User: The target is an AraC family transcriptional regulator from Bacillota, possibly just one domain: DSLWVCRIKKYLIQILGMLEEMNHSSEKSPVNLALEYIHINYSDKIRLEDLTRCAHFNRVSLNKSFQDLCGCTAMAYLLAYRLKVAESLLTHTDMSLSEVARATGFEYDTYFIKQFTAKRGMTPTEFRNTSREFAKCQ

The starting nanobody, numbered sequentially along its chain, is: QVQLVESGGGLVQPGGSLRLSCVASGFTFRIFEMNWFRQAPGKEREFVAGVLPYGGVTYYADSVKGRFTVSRDDAKNTVYLQMNSLKPEDTGVYYCKRQHIVTGASLWGQGTQVTVSS

The predicted pose of the binder on its target:
Amino acid sequence: DSLWVCRIKKYLIQILGMLEEMNHSSEKSPVNLALEYIHINYSDKIRLEDLTRCAHFNRVSLNKSFQDLCGCTAMAYLLAYRLKVAESLLTHTDMSLSEVARATGFEYDTYFIKQFTAKRGMTPTEFRNTSREFAKCQ
Amino acid sequence: QVQLVESGGGLVQPGGSLRLSCVASGFTFRIFEMNWFRQAPGKEREFVAGVLPYGGVTYYADSVKGRFTVSRDDAKNTVYLQMNSLKPEDTGVYYCKRQHIVTGASLWGQGTQVTVSS
């Protein structure tokens, strides 16, 4: 084994490291920072200011980026994500509606029920019963 | 162009394991819910497992809970299905699906065959 082979392997490792670093840089765009914040913190109170601060964007620029990428505003995306998590909890746990609302970042049960019903066309209780009745059907 | 390409299927004995992969391209993978469905011969396509963006929330059909694990690697634009303790009734074509969590719009892959036979 020659030193020439070792030197080539060294350069290949360096090139791979540079490519990975470039990929990480593109993943840190303002909208991706806000998305990451949402996905981690959805169960806590989130204000639009929290998202603009973490993304280093103003409200207009942030929401335009969300519109371009996700087809909705940043806060609308948060709502949609919370409701998808709620669907999973309703299907797979015995948590009360109040517990589901708290676990998904809703401060008030009535607002949770309203938003879920608007999105799904049925109440959270109806959704849970339908999901479990279908799963029991043989 | 927007694509989902499944791989990892094959023939396996009961009790065996397989790991399916679905590689995504042409869209921003990290903002989509990713699901696995399967279709046995002569039957309708049925839900198997799903994972929300970021990967922290997963869910499963009752028939596969405890045996299958779904996961995603957003850096590689790939979703996985680890299938353990396979049974003959798990036989079918396994499809990867992406779903937009806001609009509900979906896209399917071409499928990969899994056959579990003694």
């Amino acid at each position: 084994d020659s030193l020439w082979v070792c030197r080539i392997k060294k350069y290949l490792i360096q090139i791979l490291g540079m490519l990975e670093e470039m990929n990480h840089s593109s993943e840190k765009s303002p909208v991706n920072l806000a998305l990451e914040y949402i996905h981690i913190n959805y169960s806590d109170k989130i204000r639009l200011e929290d998202l603009t601060r973490c993304a280093h964007f103003n409200r207009v620029s942030l929401n335009k980026s969300f519109q371009d990428l996700c087809g909705c505003t940043a806060m609308a995306y948060l709502l949609a994500y919370r409701l998808k998590v709620a669907e999973s909890l309703l299907t797979h746990t015995d948590m009360s509606l109040s517990e589901v609302a708290r676990a998904t970042g809703f401060e008030y049960d009535t607002y949770f029920i309203k938003q879920f019903t608007a999105k799904r066309g049925m109440t959270p209780t109806e959704f849970r019963n339908t999901s479990r009745e279908f799963a029991k059907c043989q | 162009q927007v694509q989902l390409v499944e791989s990892g299927g094959g023939l396996v004995q009961p009790g065996g394991s397989l790991r399916l992969s679905c590689v995504a391209s042409g869209f921003t993978f990290r903002i989509f819910e990713m699901n696995w469905f399967r279709q046995a011969p002569g039957k309708e396509r049925e839900f198997v497992a799903g994972v929300l963006p970021y990967g922290g929330v997963t869910y499963y059909a009752d028939s596969v809970k405890g045996r299958f694990t779904v996961s995603r690697d957003d850096a590689k634009n790939t979703v996985y299905l680890q299938m353990n303790s396979l049974k003959p009734e798990d036989t079918g074509v396994y499809y990867c699906k992406r779903q937009h969590i806001v609009t509900g719009a979906s896209l399917w892959g071409q499928g990969t065959q899994v056959t579990v036979s003694s």

Advisor: All structures and binding effects here are computed, not measured.

User: What does R30K do in the binder's CDR1?

Advisor: Predicted binding is essentially unchanged. Arginine and lysine are both positively charged, and each only grazes the target's Asn32 and His39. The starting design remains the running best.

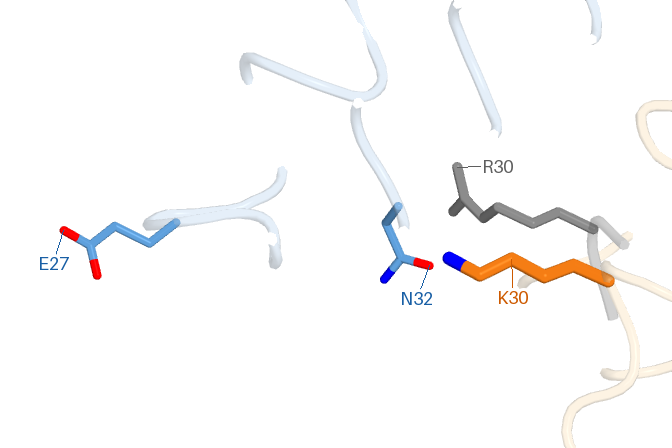
R30K near target Glu27 and Asn32, with the old side chain gray, the new one orange and target residues blue. Only one of the repeated predictions is pictured each time, with dashes for its possible hydrogen bonds; the discussion ignores those that don't recur across predictions.

User: And V102L, in CDR3?

Advisor: Computed binding drops sharply, so Val102 stays. Both side chains rest against the target's Cys72, and the contacts alone don't explain the loss.

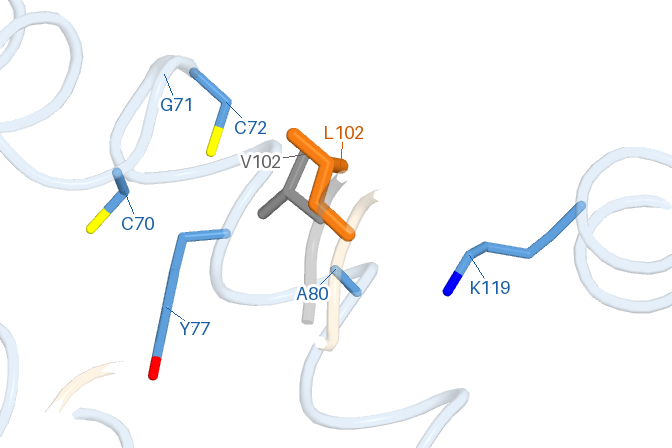
V102L with target Cys72, Tyr77, Ala80 and Lys119.

User: What about Y54M in CDR2?

Advisor: It ranks lower and is discarded. The binder's Tyr54 lies against the target's His39 and Ile40, while methionine keeps only His39. The binder's Val57 also loses target Val85.

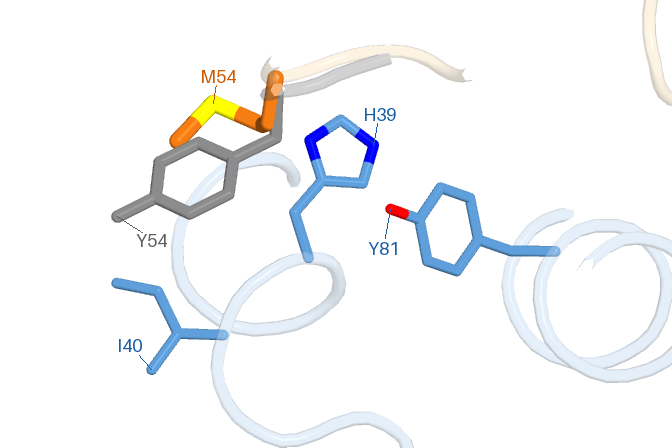
Y54M with target His39, Ile40 and Tyr81.

User: How does L52F fare in the same loop?

Advisor: It is predicted to improve binding and becomes the running best. Phenylalanine keeps leucine's contacts with target Tyr81, Lys84 and Val85 and adds Ser88, so the ring probably covers this helix more fully. The binder's Phe47 now reaches target His92, its Gln99 meets Lys84, and its Tyr59 hydrogen-bonds to Ser88. Hydrogen bonds from binder Pro53, His100 and Ile101 are lost.

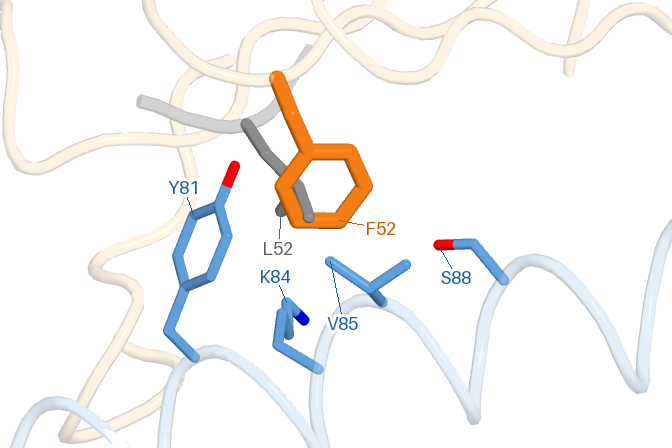
L52F with target Tyr81, Lys84, Val85 and Ser88.

User: What happens with P53T+Y59S, both in CDR2?

Advisor: The pair brings a large predicted loss, with no reliable bound arrangement. In the running best, Pro53 sits against target His39 and Tyr81, and Tyr59 against Ser88 and His92. Either substitution could be responsible, and neither is kept.

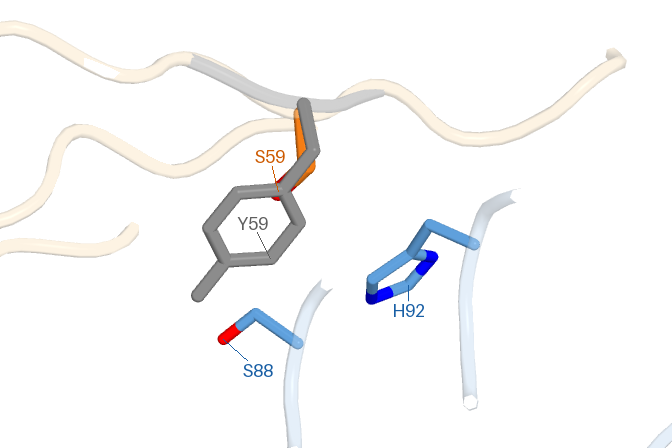
Y59S with target Ser88 and His92, the variant laid onto the earlier design's pose.

User: And P53V+V102D?

Advisor: This variant ranks far lower and cannot be placed confidently on the target. The binder's Val102 normally touches target Cys72 and Tyr77, while its backbone hydrogen-bonds to Lys119. A charge may be costly in that largely nonpolar spot, but losing the rigid proline could matter too.

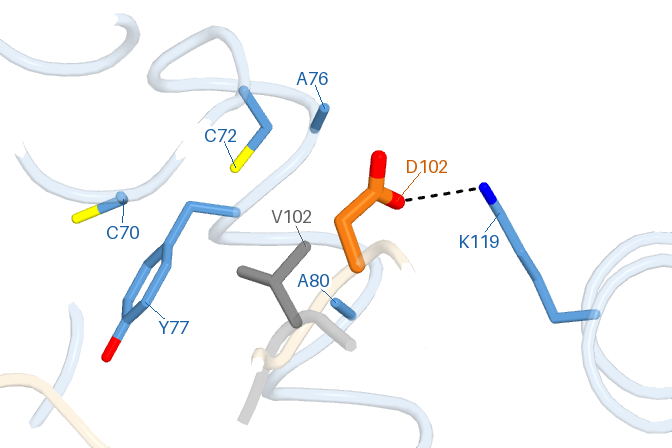
V102D with target Cys72, Tyr77, Ala80 and Lys119.

User: What about T28W+V102D?

Advisor: It is computed to be strongly unfavorable, again without a dependable pose. Bulky tryptophan replaces the CDR1 threonine that touches target Leu69. Sharing Asp102 with the previous variant casts suspicion on that residue, though neither pair isolates it.

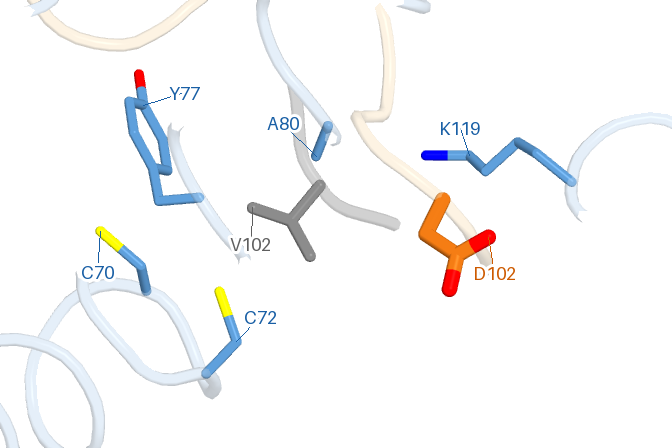
V102D with target Cys72, Tyr77 and Lys119, the variant laid onto the earlier design's pose.

User: Does F32Y in CDR1 change anything?

Advisor: It ranks about level, and Phe32 stays. Neither ring makes lasting contact with the target, so the added hydroxyl apparently has little to offer.

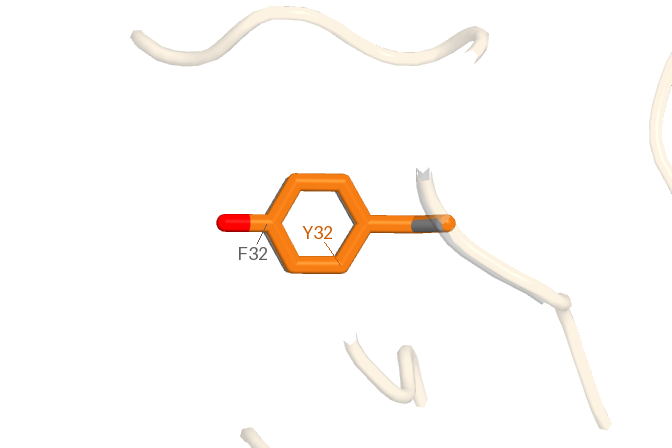
F32Y, the old binder laid onto the new pose, with no target residue close enough to draw.

User: What does I101F do in CDR3?

Advisor: It is predicted to impair binding severely, leaving the pose uncertain. The binder's Ile101 nestles against target Tyr77, Tyr81 and Lys84. Phenylalanine is also hydrophobic, but its broad, rigid ring may not fit there. Isoleucine is retained.

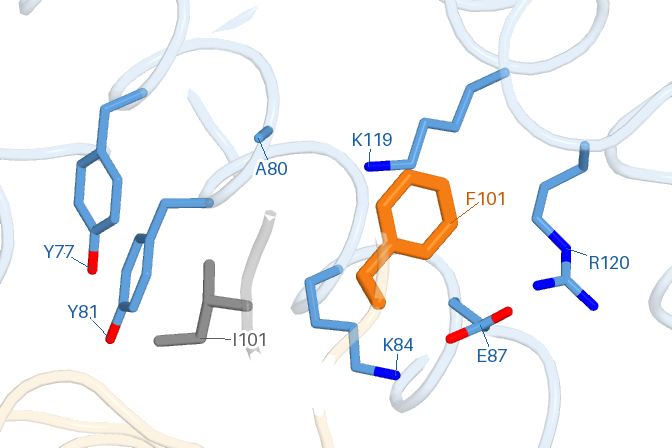
I101F with target Tyr77, Tyr81 and Lys84, the variant laid onto the earlier design's pose.

User: And Y59D?

Advisor: Computed binding goes far down, and no trustworthy pose emerges. The binder's Tyr59, which stays, hydrogen-bonds to target Ser88 and covers both Ser88 and His92. Short, charged aspartate probably cannot replace that ring's reach and surface.

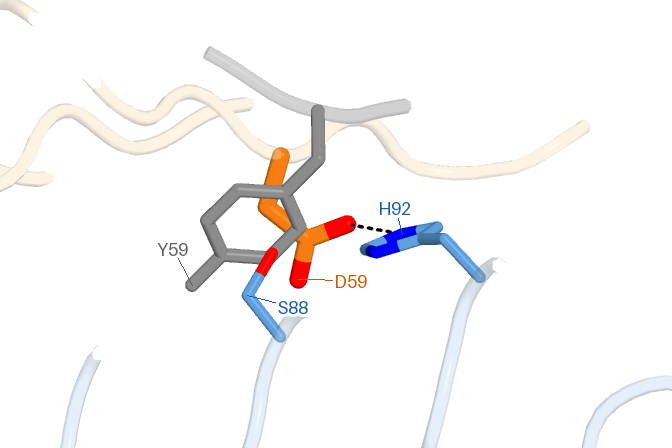
Y59D with target Ser88 and His92.

User: How about Y54S?

Advisor: It gives a predicted gain and joins Phe52 in the running best. By now the binder's Tyr54 leans on target Glu36 and His39, whereas serine only brushes His39, so added contact is not the explanation. A small polar residue may suit this spot better than tyrosine or methionine, although methionine was tested before L52F.

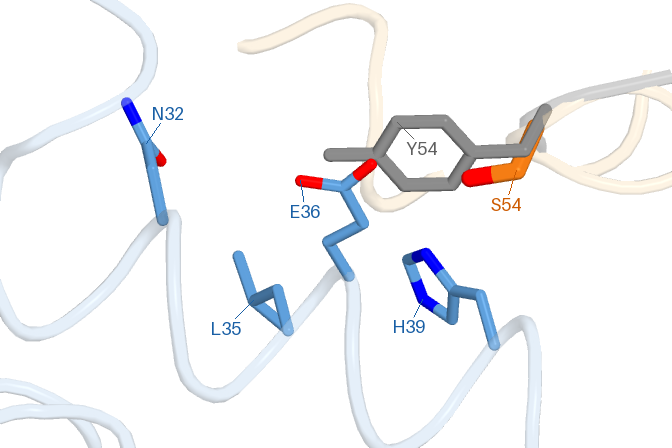
Y54S with target Asn32, Leu35, Glu36 and His39.

User: What comes of F52L+Y59L?

Advisor: The variant ranks much lower and is set aside. The binder's Leu52 keeps target Lys84 and Val85 but gives up Tyr81 and Ser88. Its Leu59 still touches Ser88 and His92, without tyrosine's hydrogen bond. Binder Glu33, Phe47 and Val57 also lose contacts, while Pro53, Ser54 and His100 gain some. Reverting position 52 probably contributes, given the earlier L52F result, but the shares are unknown.

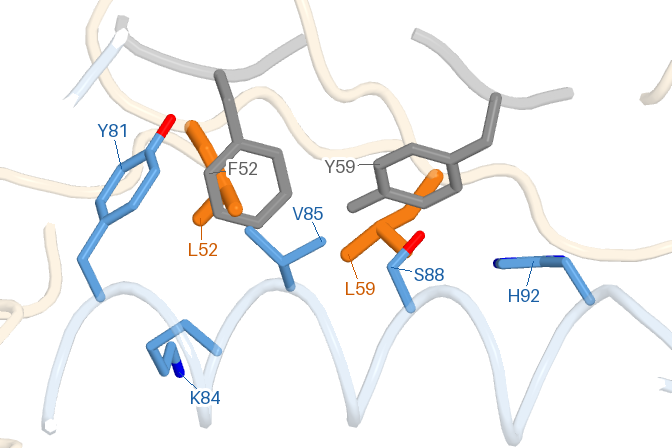
F52L+Y59L with target Tyr81, Lys84, Val85, Ser88 and His92.

User: And F52M+V102L?

Advisor: A large loss is predicted, so neither is kept. The binder's Met52 misses target Ser88, and its Glu33 and Tyr59 lose their hydrogen bonds to that serine. Leu102 trades target Tyr77 for Ala80, and the backbone bond to Lys119 shifts to binder Ile101. V102L alone was already unfavorable in the starting design, so methionine's own effect is unclear.

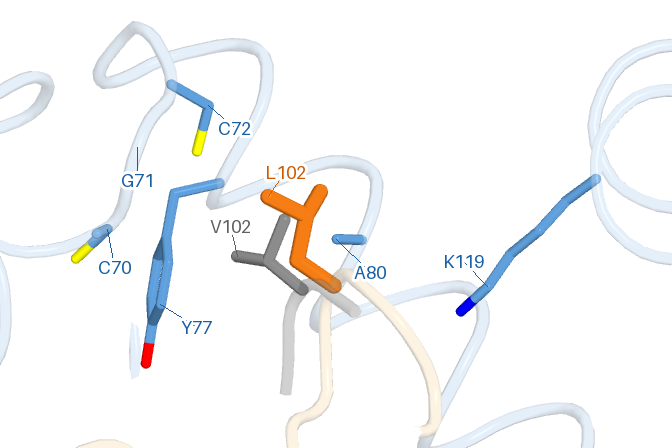
V102L with target Cys72, Tyr77, Ala80 and Lys119.

User: What does V57A do in CDR2?

Advisor: Computed binding hardly moves, and the running best stands. Valine touches target Tyr42 and Val85, while alanine merely skims Tyr42. The binder's Arg30 also loses contacts, and its Tyr59 a hydrogen bond, suggesting that none of these is essential.

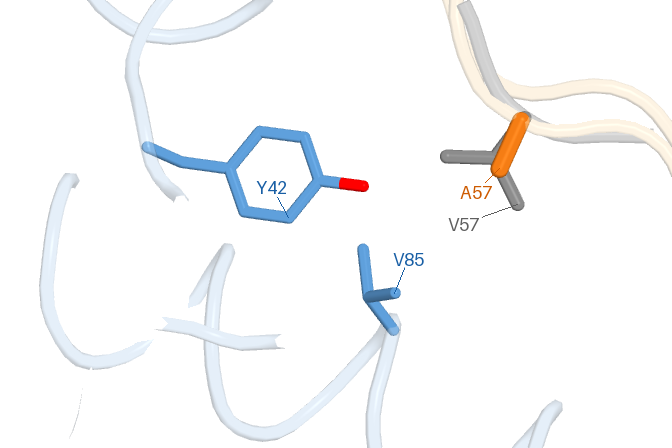
V57A with target Tyr42 and Val85.

User: What about V57R+Q99E, in CDR2 and CDR3?

Advisor: The pair is computed to be favorable and becomes the running best. The binder's Arg57 gives up target Val85 but hydrogen-bonds to Tyr42 and reaches Leu89. Its Glu99 turns glutamine's hydrogen bond with target Lys84 into a salt bridge. Binder Ser54 gains a hydrogen bond to His39, while Tyr59 loses its bond to Ser88. Both substitutions could plausibly help, but neither is tested alone.

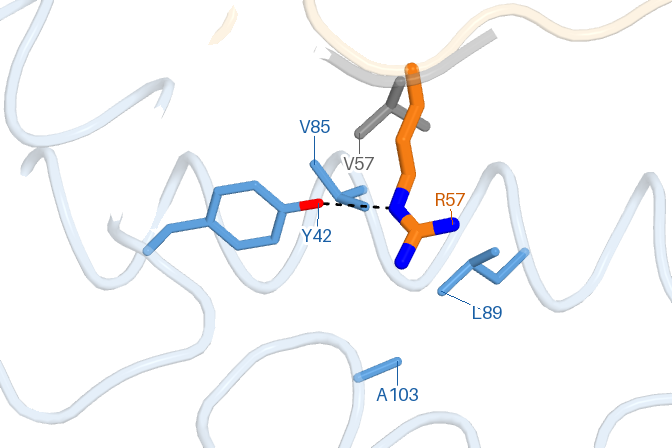
V57R with target Tyr42, Val85, Leu89 and Ala103.

User: Which design is best overall?

Advisor: The one carrying L52F+Y54S+V57R+Q99E, which ranks far higher than the start and has a confidently predicted interface: QVQLVESGGGLVQPGGSLRLSCVASGFTFRIFEMNWFRQAPGKEREFVAGVFPSGGRTYYADSVKGRFTVSRDDAKNTVYLQMNSLKPEDTGVYYCKREHIVTGASLWGQGTQVTVSS

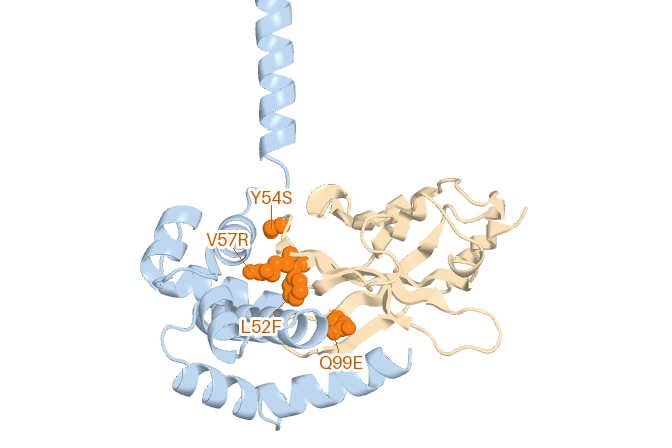
The final complex, target pale blue and binder pale orange, with side chains that differ from the start as orange spheres.

User: So what does this target want from a binder?

Advisor: The predictions favor aromatic rings along the target helix running from Tyr81 to His92: binder Phe52 over Tyr81, Lys84, Val85 and Ser88, and Tyr59 over Ser88, Leu89 and His92. In CDR3 they favor the compact, branched Ile101 and Val102 around target Cys72, Tyr77 and Tyr81.

Beside target His39, they favor a small serine at binder position 54. Binder Arg57 reaching target Tyr42 and binder Glu99 pairing with target Lys84 are favored as a pair. Binder Thr28, Ile31 and Pro53 also make contacts, but their individual value is untested, while positions 30 and 32 tolerate conservative substitutions.

The predictions argue against phenylalanine at binder position 101, leucine at 102, aspartate at 59 and methionine at 54. Aspartate at 102 and replacements for Pro53 also look risky, though that evidence comes only from paired substitutions.